A nanobody against a DUF4325 domain-containing protein

The site on this DUF4325 domain-containing protein from Alphaproteobacteria is mostly helical and crowded with carboxylates, with a few basic and hydrophobic side chains among them. Charged groups are costly to strip of water, so a binder has to offer them partners, or leave them solvated, while reaching the nonpolar surface in between.

Target sequence: MTDINLFELTGDGAVRNLTGHERGVEARVRYDLEKLDEVQEPVRVIVPESVYTLTPSFFQGMFAESVRKLGETFLTHYRFDASALIMRQVQRGISSANMQRGSLLQH

Starting nanobody: QLQLVESGGGLVQAGGSLRLSCTASGSTYAMGWFRQGPGKEREFVAVIGSSGSSTYYVDSVKGRFTISRDNAKNTLYLQMNSLKSEDTAVYYCAATGSPGKFLYYWGKGTRVTVSS

Here is the predicted structure of the unmutated complex.
Amino acid sequence: MTDINLFELTGDGAVRNLTGHERGVEARVRYDLEKLDEVQEPVRVIVPESVYTLTPSFFQGMFAESVRKLGETFLTHYRFDASALIMRQVQRGISSANMQRGSLLQH
Amino acid sequence: QLQLVESGGGLVQAGGSLRLSCTASGSTYAMGWFRQGPGKEREFVAVIGSSGSSTYYVDSVKGRFTISRDNAKNTLYLQMNSLKSEDTAVYYCAATGSPGKFLYYWGKGTRVTVSS
Repeated sequence: MTDINLFELTGDGAVRNLTGHERGVEARVRYDLEKLDEVQEPVRVIVPESVYTLTPSFFQGMFAESVRKLGETFLTHYRFDASALIMRQVQRGISSANMQRGSLLQH
Repeated sequence: QLQLVESGGGLVQAGGSLRLSCTASGSTYAMGWFRQGPGKEREFVAVIGSSGSSTYYVDSVKGRFTISRDNAKNTLYLQMNSLKSEDTAVYYCAATGSPGKFLYYWGKGTRVTVSS
């Protein structure tokens, strides 16, 4: 099981809020999520307690493509080790990504 | 231990072009370019995912620089067009040998000097 530790985005804890779509895209590329979306084993995403916020824009930059590709299996594949607060923000990010994807899939 | 060797640096006039290369000694995942100008801290330039499909650039180089890779040759490239004096720096290749990990391995760098 591969672990992604988002502490690495915090500058040793100095950054407590993960924000910004562009920062999410940068994180996606640096952690190589395009590759991780395709591996069969689950990926654990560790959100340290020092992080208070994982904003919708950051989530979209980092994970929206993964939500689109994996659909209902997204949380089975990406297993978040995070506080209840962060998990609510993750769920909002998934809902927002699905609304955008639903709009693109209408025929 | 992953080893990275850059090449392609040199002296070029403003407005010119240069192509940097970086060869890795083993399997890589994400790879990227950083640079350090005179008297400045090392700064991010561009990063590319393992497949070569996903890229991200710092704003100051967008539209001028193109990051790419040839996985058959274990080689990373940076095509630098419309060079400016502000692009003068030592350029460093960086990579990781593990998916989901940050860029931990670094080359020794290649010097790019852009003259007015």

All structures and binding outcomes here are computed predictions, not measurements. Numbering runs sequentially along each chain and follows no antibody scheme. Each mutant is built on and compared with the best design so far, the incumbent. Residues belong to the nanobody unless marked as the target's.

1. In terms of predicted binding, S50->K/Y56->G is a large step backward from the starting design. S50, in CDR2, hydrogen-bonds to target D32, and Y56 lies against target E22 and E26. The mutant cannot be placed reliably. Losing the ring or crowding in a lysine could each be responsible.

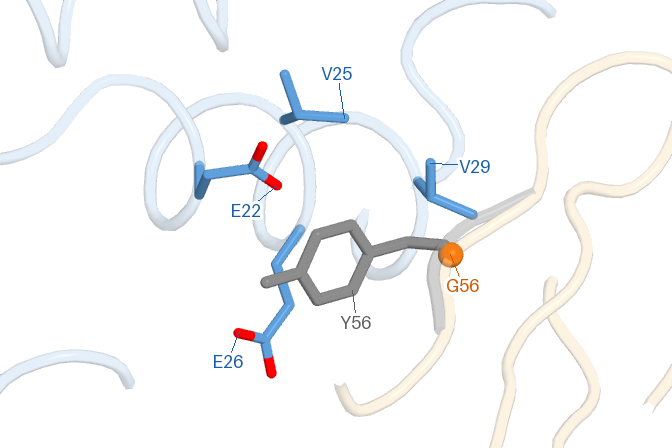
Y56->G laid onto the earlier pose, with the old side chain gray, the new residue orange, and target E22, V25, E26 and V29 blue. Each close-up shows one of several predicted models, with close polar atoms joined by dashes; the text follows the consensus of the predictions, so the two can differ.

2. With F102->W, the nanobody is predicted to bind more loosely. Either ring at this CDR3 position nestles among target E8, L9, R30 and Y31, so the local contacts do not explain the loss. D59 now approaches target E22, and that repulsion may contribute. The starting design stays.

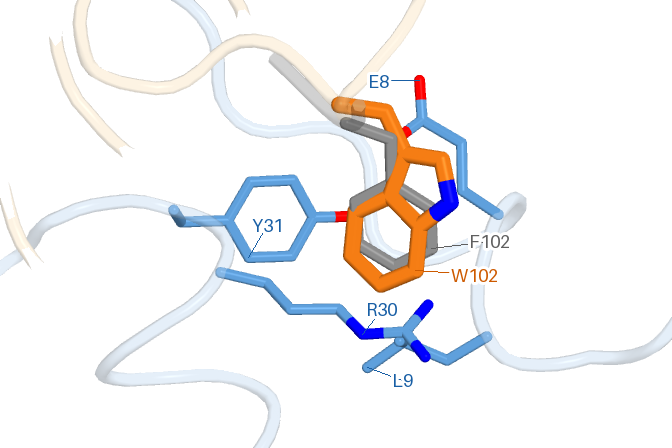
F102->W among target E8, L9, R30 and Y31.

3. For F102->W/L103->D, the modelled consequence is a gain in binding, and this becomes the incumbent. W102 keeps the same neighbours and adds a backbone hydrogen bond with target R30. P99 picks up target K35, F44 leaves target R30, and D59 again nears target E22. Comparison with mutant 2 credits L103->D, at least alongside tryptophan. Neither leucine nor aspartate holds a steady contact there, so I suspect an effect on loop conformation.

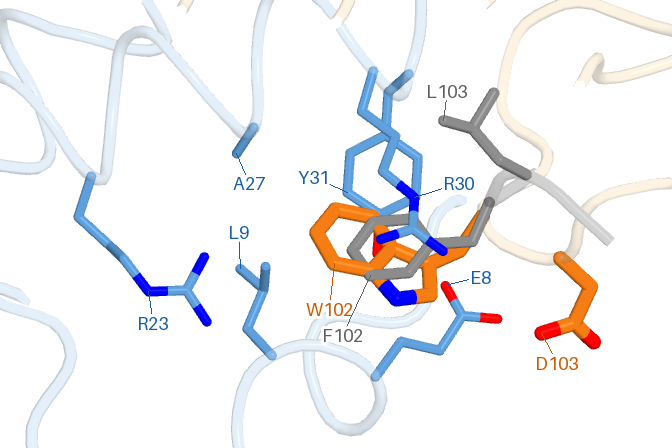
F102->W/L103->D with target E8, L9, R23, A27, R30 and Y31.

4. A30->E is expected to be very detrimental to binding. This CDR1 alanine rests against target R30, so a glutamate might seem to offer a salt bridge, yet no convincing complex forms. Probably there is room for a methyl group and little more, and target D32 nearby may repel the acid.

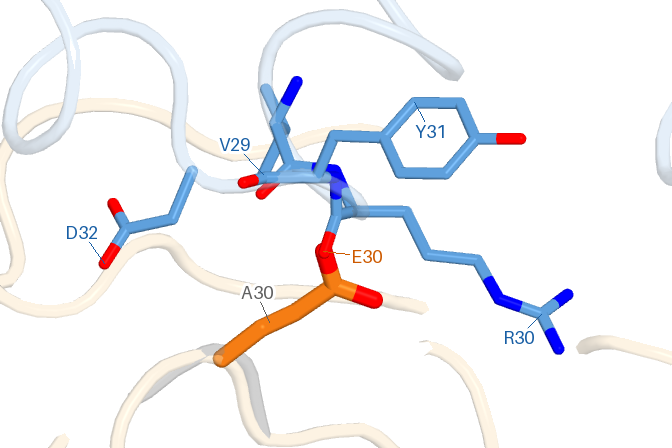
A30->E laid onto the earlier pose, beside target V29, R30, Y31 and D32.

5. Honestly, the G100->V mutant looks like a big step backward in the prediction. G100 hydrogen-bonds to target Y31, main chain to main chain, and with valine the docking becomes uncertain. Such a close approach plausibly depends on glycine's small size or its backbone freedom.

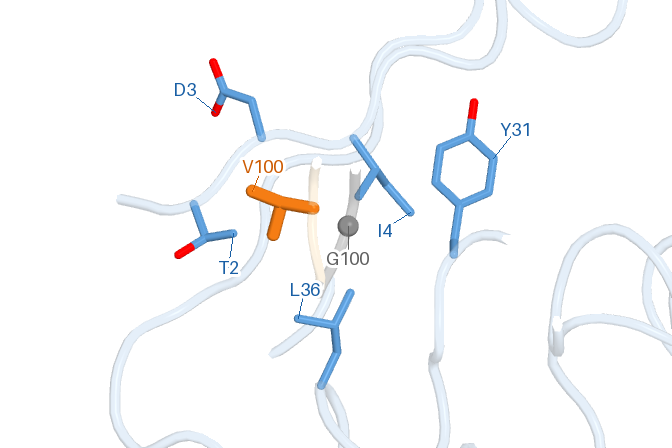
G100->V with target T2, D3, I4, Y31 and L36.

6. The computed result for G49->V/S54->G is much weaker binding, with no trustworthy arrangement of the partners. In the incumbent, G49 only grazes target V29 and D32, and S54 target V29 and E34. Such light contacts explain little, though either substitution could alter the shape of CDR2.

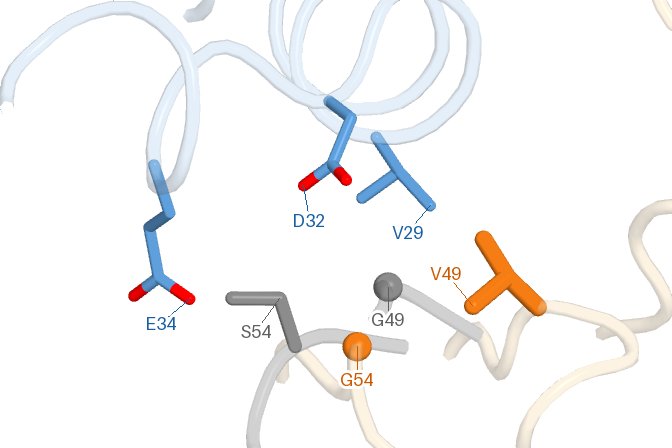
G49->V/S54->G near target V29, D32 and E34.

7. In predicted binding, A30->E/K101->R falls far behind the incumbent, again without a dependable complex. K101 merely brushes target R30 and Y31, and arginine preserves its charge. The glutamate, replacing the methyl against target R30, is enough to do this damage in mutant 4, and arginine does not rescue it.

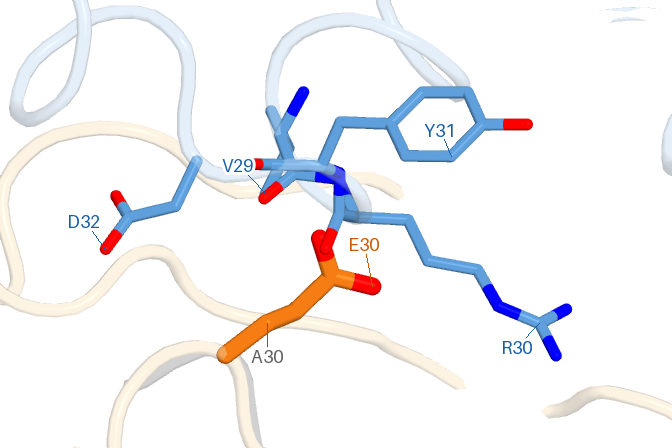
A30->E from this double mutant laid onto the earlier pose, with target V29, R30, Y31 and D32.

8. Once S53->R is in place, the nanobody is predicted to bind more tightly, and the substitution is carried forward. Serine scarcely reaches target E34, whereas arginine lies along it and forms salt bridges with target E34 and E38. A long cation appears well suited to these acids, which sit a helical turn apart.

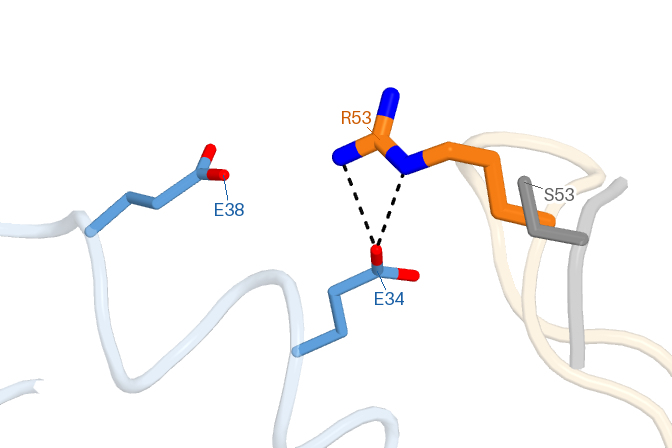
S53->R with target E34 and E38.

9. The modelled consequence of V47->W/S54->H is a heavy loss of binding. Locally it looks harmless: position 47 extends its packing from target V29 to R30, and histidine retains the hydrogen bond that S54 now makes to target E34. But A30 loses target R30, W102 loses its backbone bond to that residue, and R53 loses target E38. My reading is that added bulk displaces better contacts.

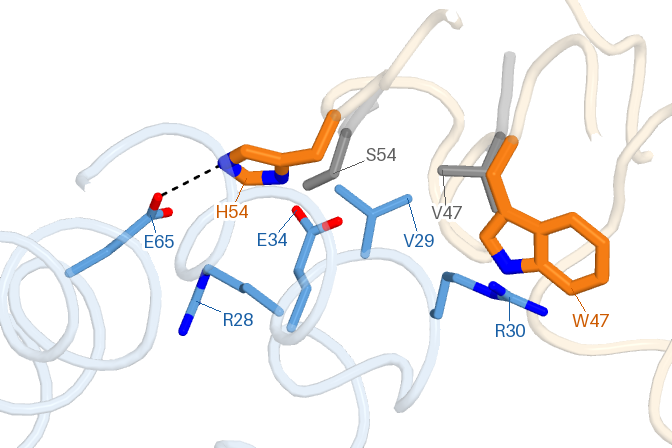
V47->W/S54->H with target R28, V29, R30, E34 and E65.

10. Relative to the incumbent, V47->Y/W102->F is expected to harm binding badly. Y47 trades target V29 for E26 and R30, hydrogen-bonding to the latter. F102 keeps the ring packing but lacks tryptophan's hydrogen bond to the target E8 main chain, and the backbone bond with target R30 goes too. A30 and R53 also lose contacts. The echo of mutant 9 suggests that 47 should stay small, though neither mutant isolates it.

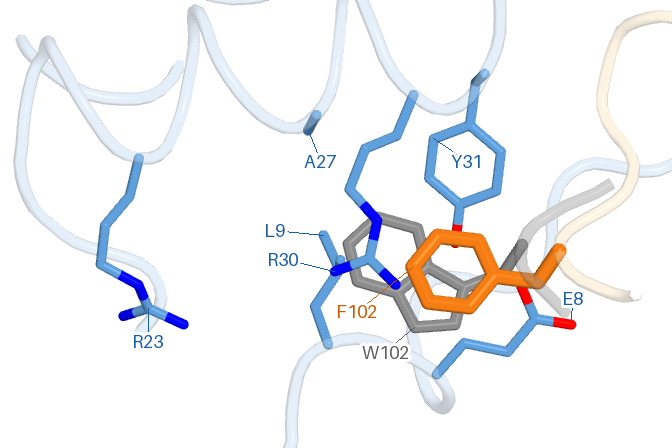
W102->F with target E8, L9, R23, A27, R30 and Y31.

11. Frankly, S50->V/S54->N looks like a wash for predicted binding, so the incumbent stays. Valine keeps the backbone bond to target D32 and replaces the hydroxyl's hydrogen bond with packing. Asparagine still bonds to target E34 and also leans on it, perhaps offsetting R53's lost packing there and its lost bridge to target E38.

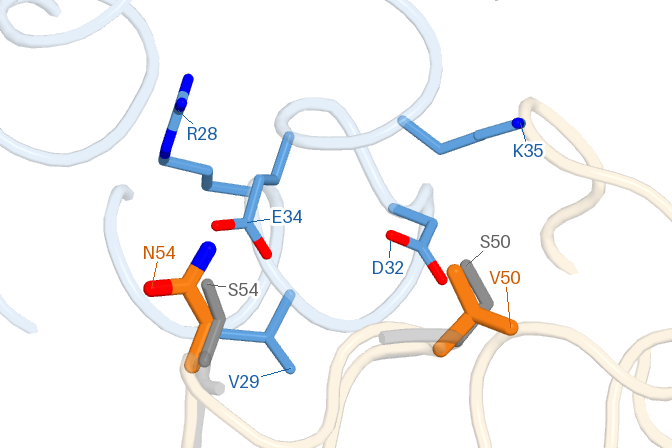
S50->V/S54->N with target R28, V29, D32, E34 and K35.

12. Binding computed for R53->G/T96->N is weaker. Glycine gives up the salt bridges to target E34 and E38. Position 96, previously just in reach of target R30, now hydrogen-bonds to its main chain, as does Y104, and V47 also meets that arginine. These additions apparently cannot repay the lost charge pairing, which agrees with mutant 8.

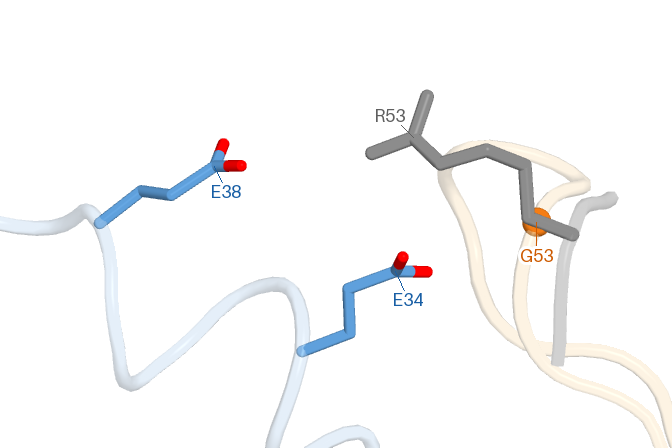
R53->G with target E34 and E38.

13. In terms of predicted binding, K101->D/Y104->W is neither a gain nor a loss, and it is not kept. Position 101 skims target R30 and Y31 with either charge. W104 still lies against target R30 without tyrosine's hydrogen bond, suggesting that the ring matters more than the hydroxyl. R53's bridge to target E38 again disappears at no net cost.

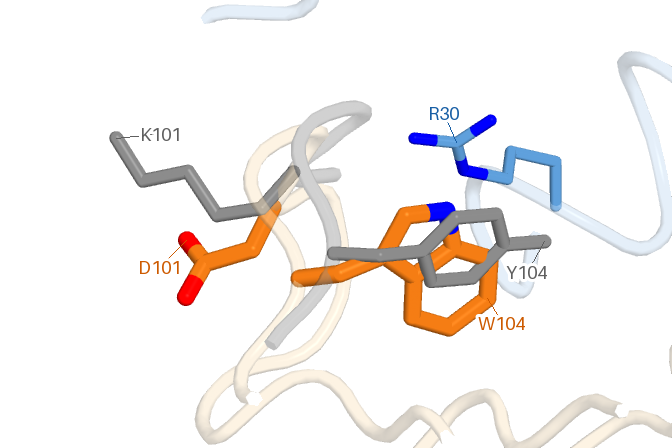
K101->D/Y104->W with target R30.

14. With I48->W/S54->W, the nanobody is modelled as binding far more loosely. Position 48 loses its faint contact with target V29, while W54 abandons the hydrogen bond to target E34 for the nonpolar target V25 and V29. The whole binder shifts: framework F34 and F44 meet target E26 and V25, S50's backbone switches from target D32 to E34, and A30 and R53 lose packing. The new contacts seem to come at the price of the original alignment.

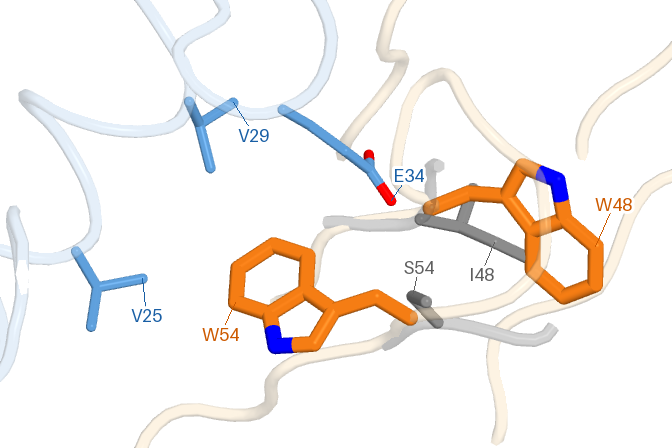
I48->W/S54->W with target V25, V29 and E34, the old binder laid onto the new pose.

15. For S50->N, the predicted consequence is a large loss of binding. The backbone bond to target D32 survives, but the side-chain bond goes, and P99 slips off target K35. Valine also lacks that side-chain bond in mutant 11 and fares much better, so the contacts do not fully explain this drop.

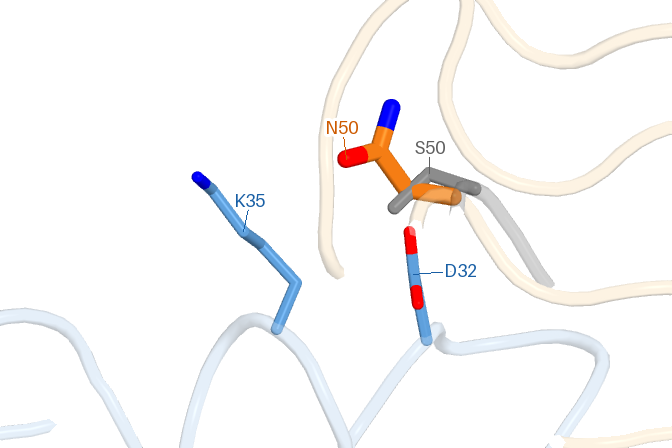
S50->N with target D32 and K35.

16. S50->W/S54->D is expected to be neutral for binding, leaving the incumbent in place. W50 retains only the backbone bond to target D32, and R53 loses target E38. D54 exchanges the hydrogen bond to target E34 for packing against target V29 and E34, sitting near the latter's like charge but forming a salt bridge with target R28. As in mutant 11, position 54 may be compensating for the change at 50.

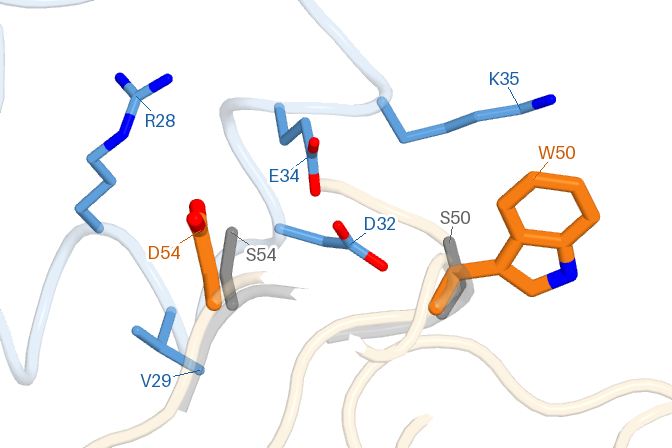
S50->W/S54->D with target R28, V29, D32, E34 and K35.

17. The W102->Y/Y104->F mutant looks like an improvement in predicted binding and becomes the incumbent. Y102 preserves the packing among target E8, L9, R30 and Y31, the bond to the target E8 main chain and the backbone bond with target R30, and it adds a further hydrogen bond to that arginine. F104 loses the hydroxyl's bond but stays against target R30. Tyrosine's extra polar contact is a plausible cause, although the substitutions are not tested apart.

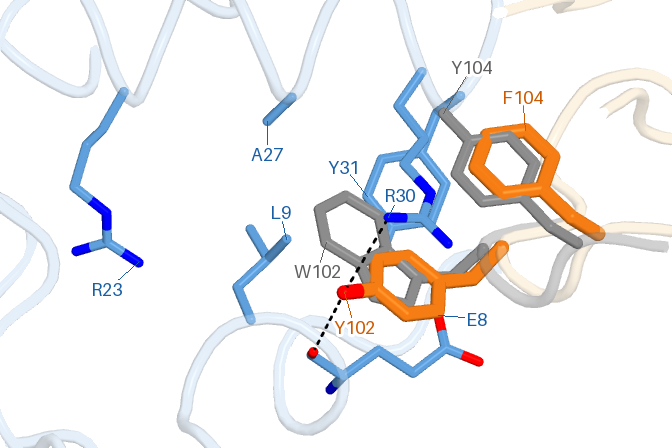
W102->Y/Y104->F with target E8, L9, R23, A27, R30 and Y31.

Mutant 17 is the best of the series, carrying S53->R/F102->Y/L103->D/Y104->F relative to the start. Its predicted binding is far better than the starting design's, and its interface is modelled with confidence.

Final nanobody: QLQLVESGGGLVQAGGSLRLSCTASGSTYAMGWFRQGPGKEREFVAVIGSSGRSTYYVDSVKGRFTISRDNAKNTLYLQMNSLKSEDTAVYYCAATGSPGKYDFYWGKGTRVTVSS

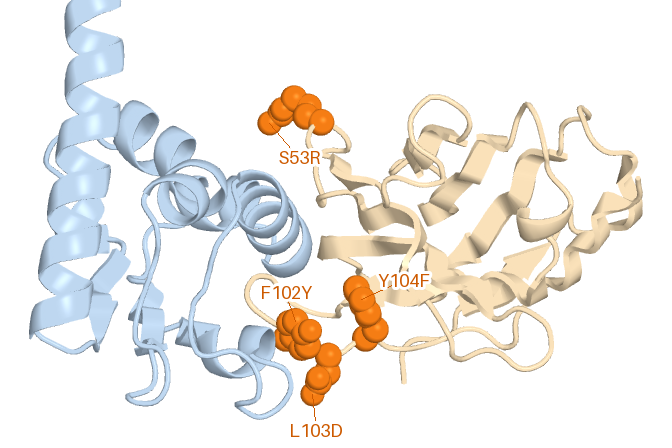
The final complex, with the target pale blue, the nanobody pale orange, and side chains that differ from the start as orange spheres.

The predictions favor a binder that surrounds target R30 and Y31 closely. That means an aromatic ring able to donate a hydrogen bond at 102, another aromatic at 104, alanine at 30 and glycine at 100. Aspartate at 103 appears to help indirectly. Along the target's acidic stretch, they favor arginine at 53, mainly for target E34, since the bridge to target E38 is absent from the final design. Serines at 50, 51 and 54 supply hydrogen bonds to target D32 and E34, while Y56 covers target E22, V25 and E26 and K62 pairs with target E22.

They disfavor glutamate at 30, valine at 100 and asparagine at 50, along with combinations that enlarge positions 47 to 49 or remove the side chain of Y56 or R53. Positions 50 and 54 tolerate some paired substitutions, and 101 seems permissive. On this surface, extra bulk is best avoided wherever it displaces the backbone hydrogen bonds and the close fit around target R30.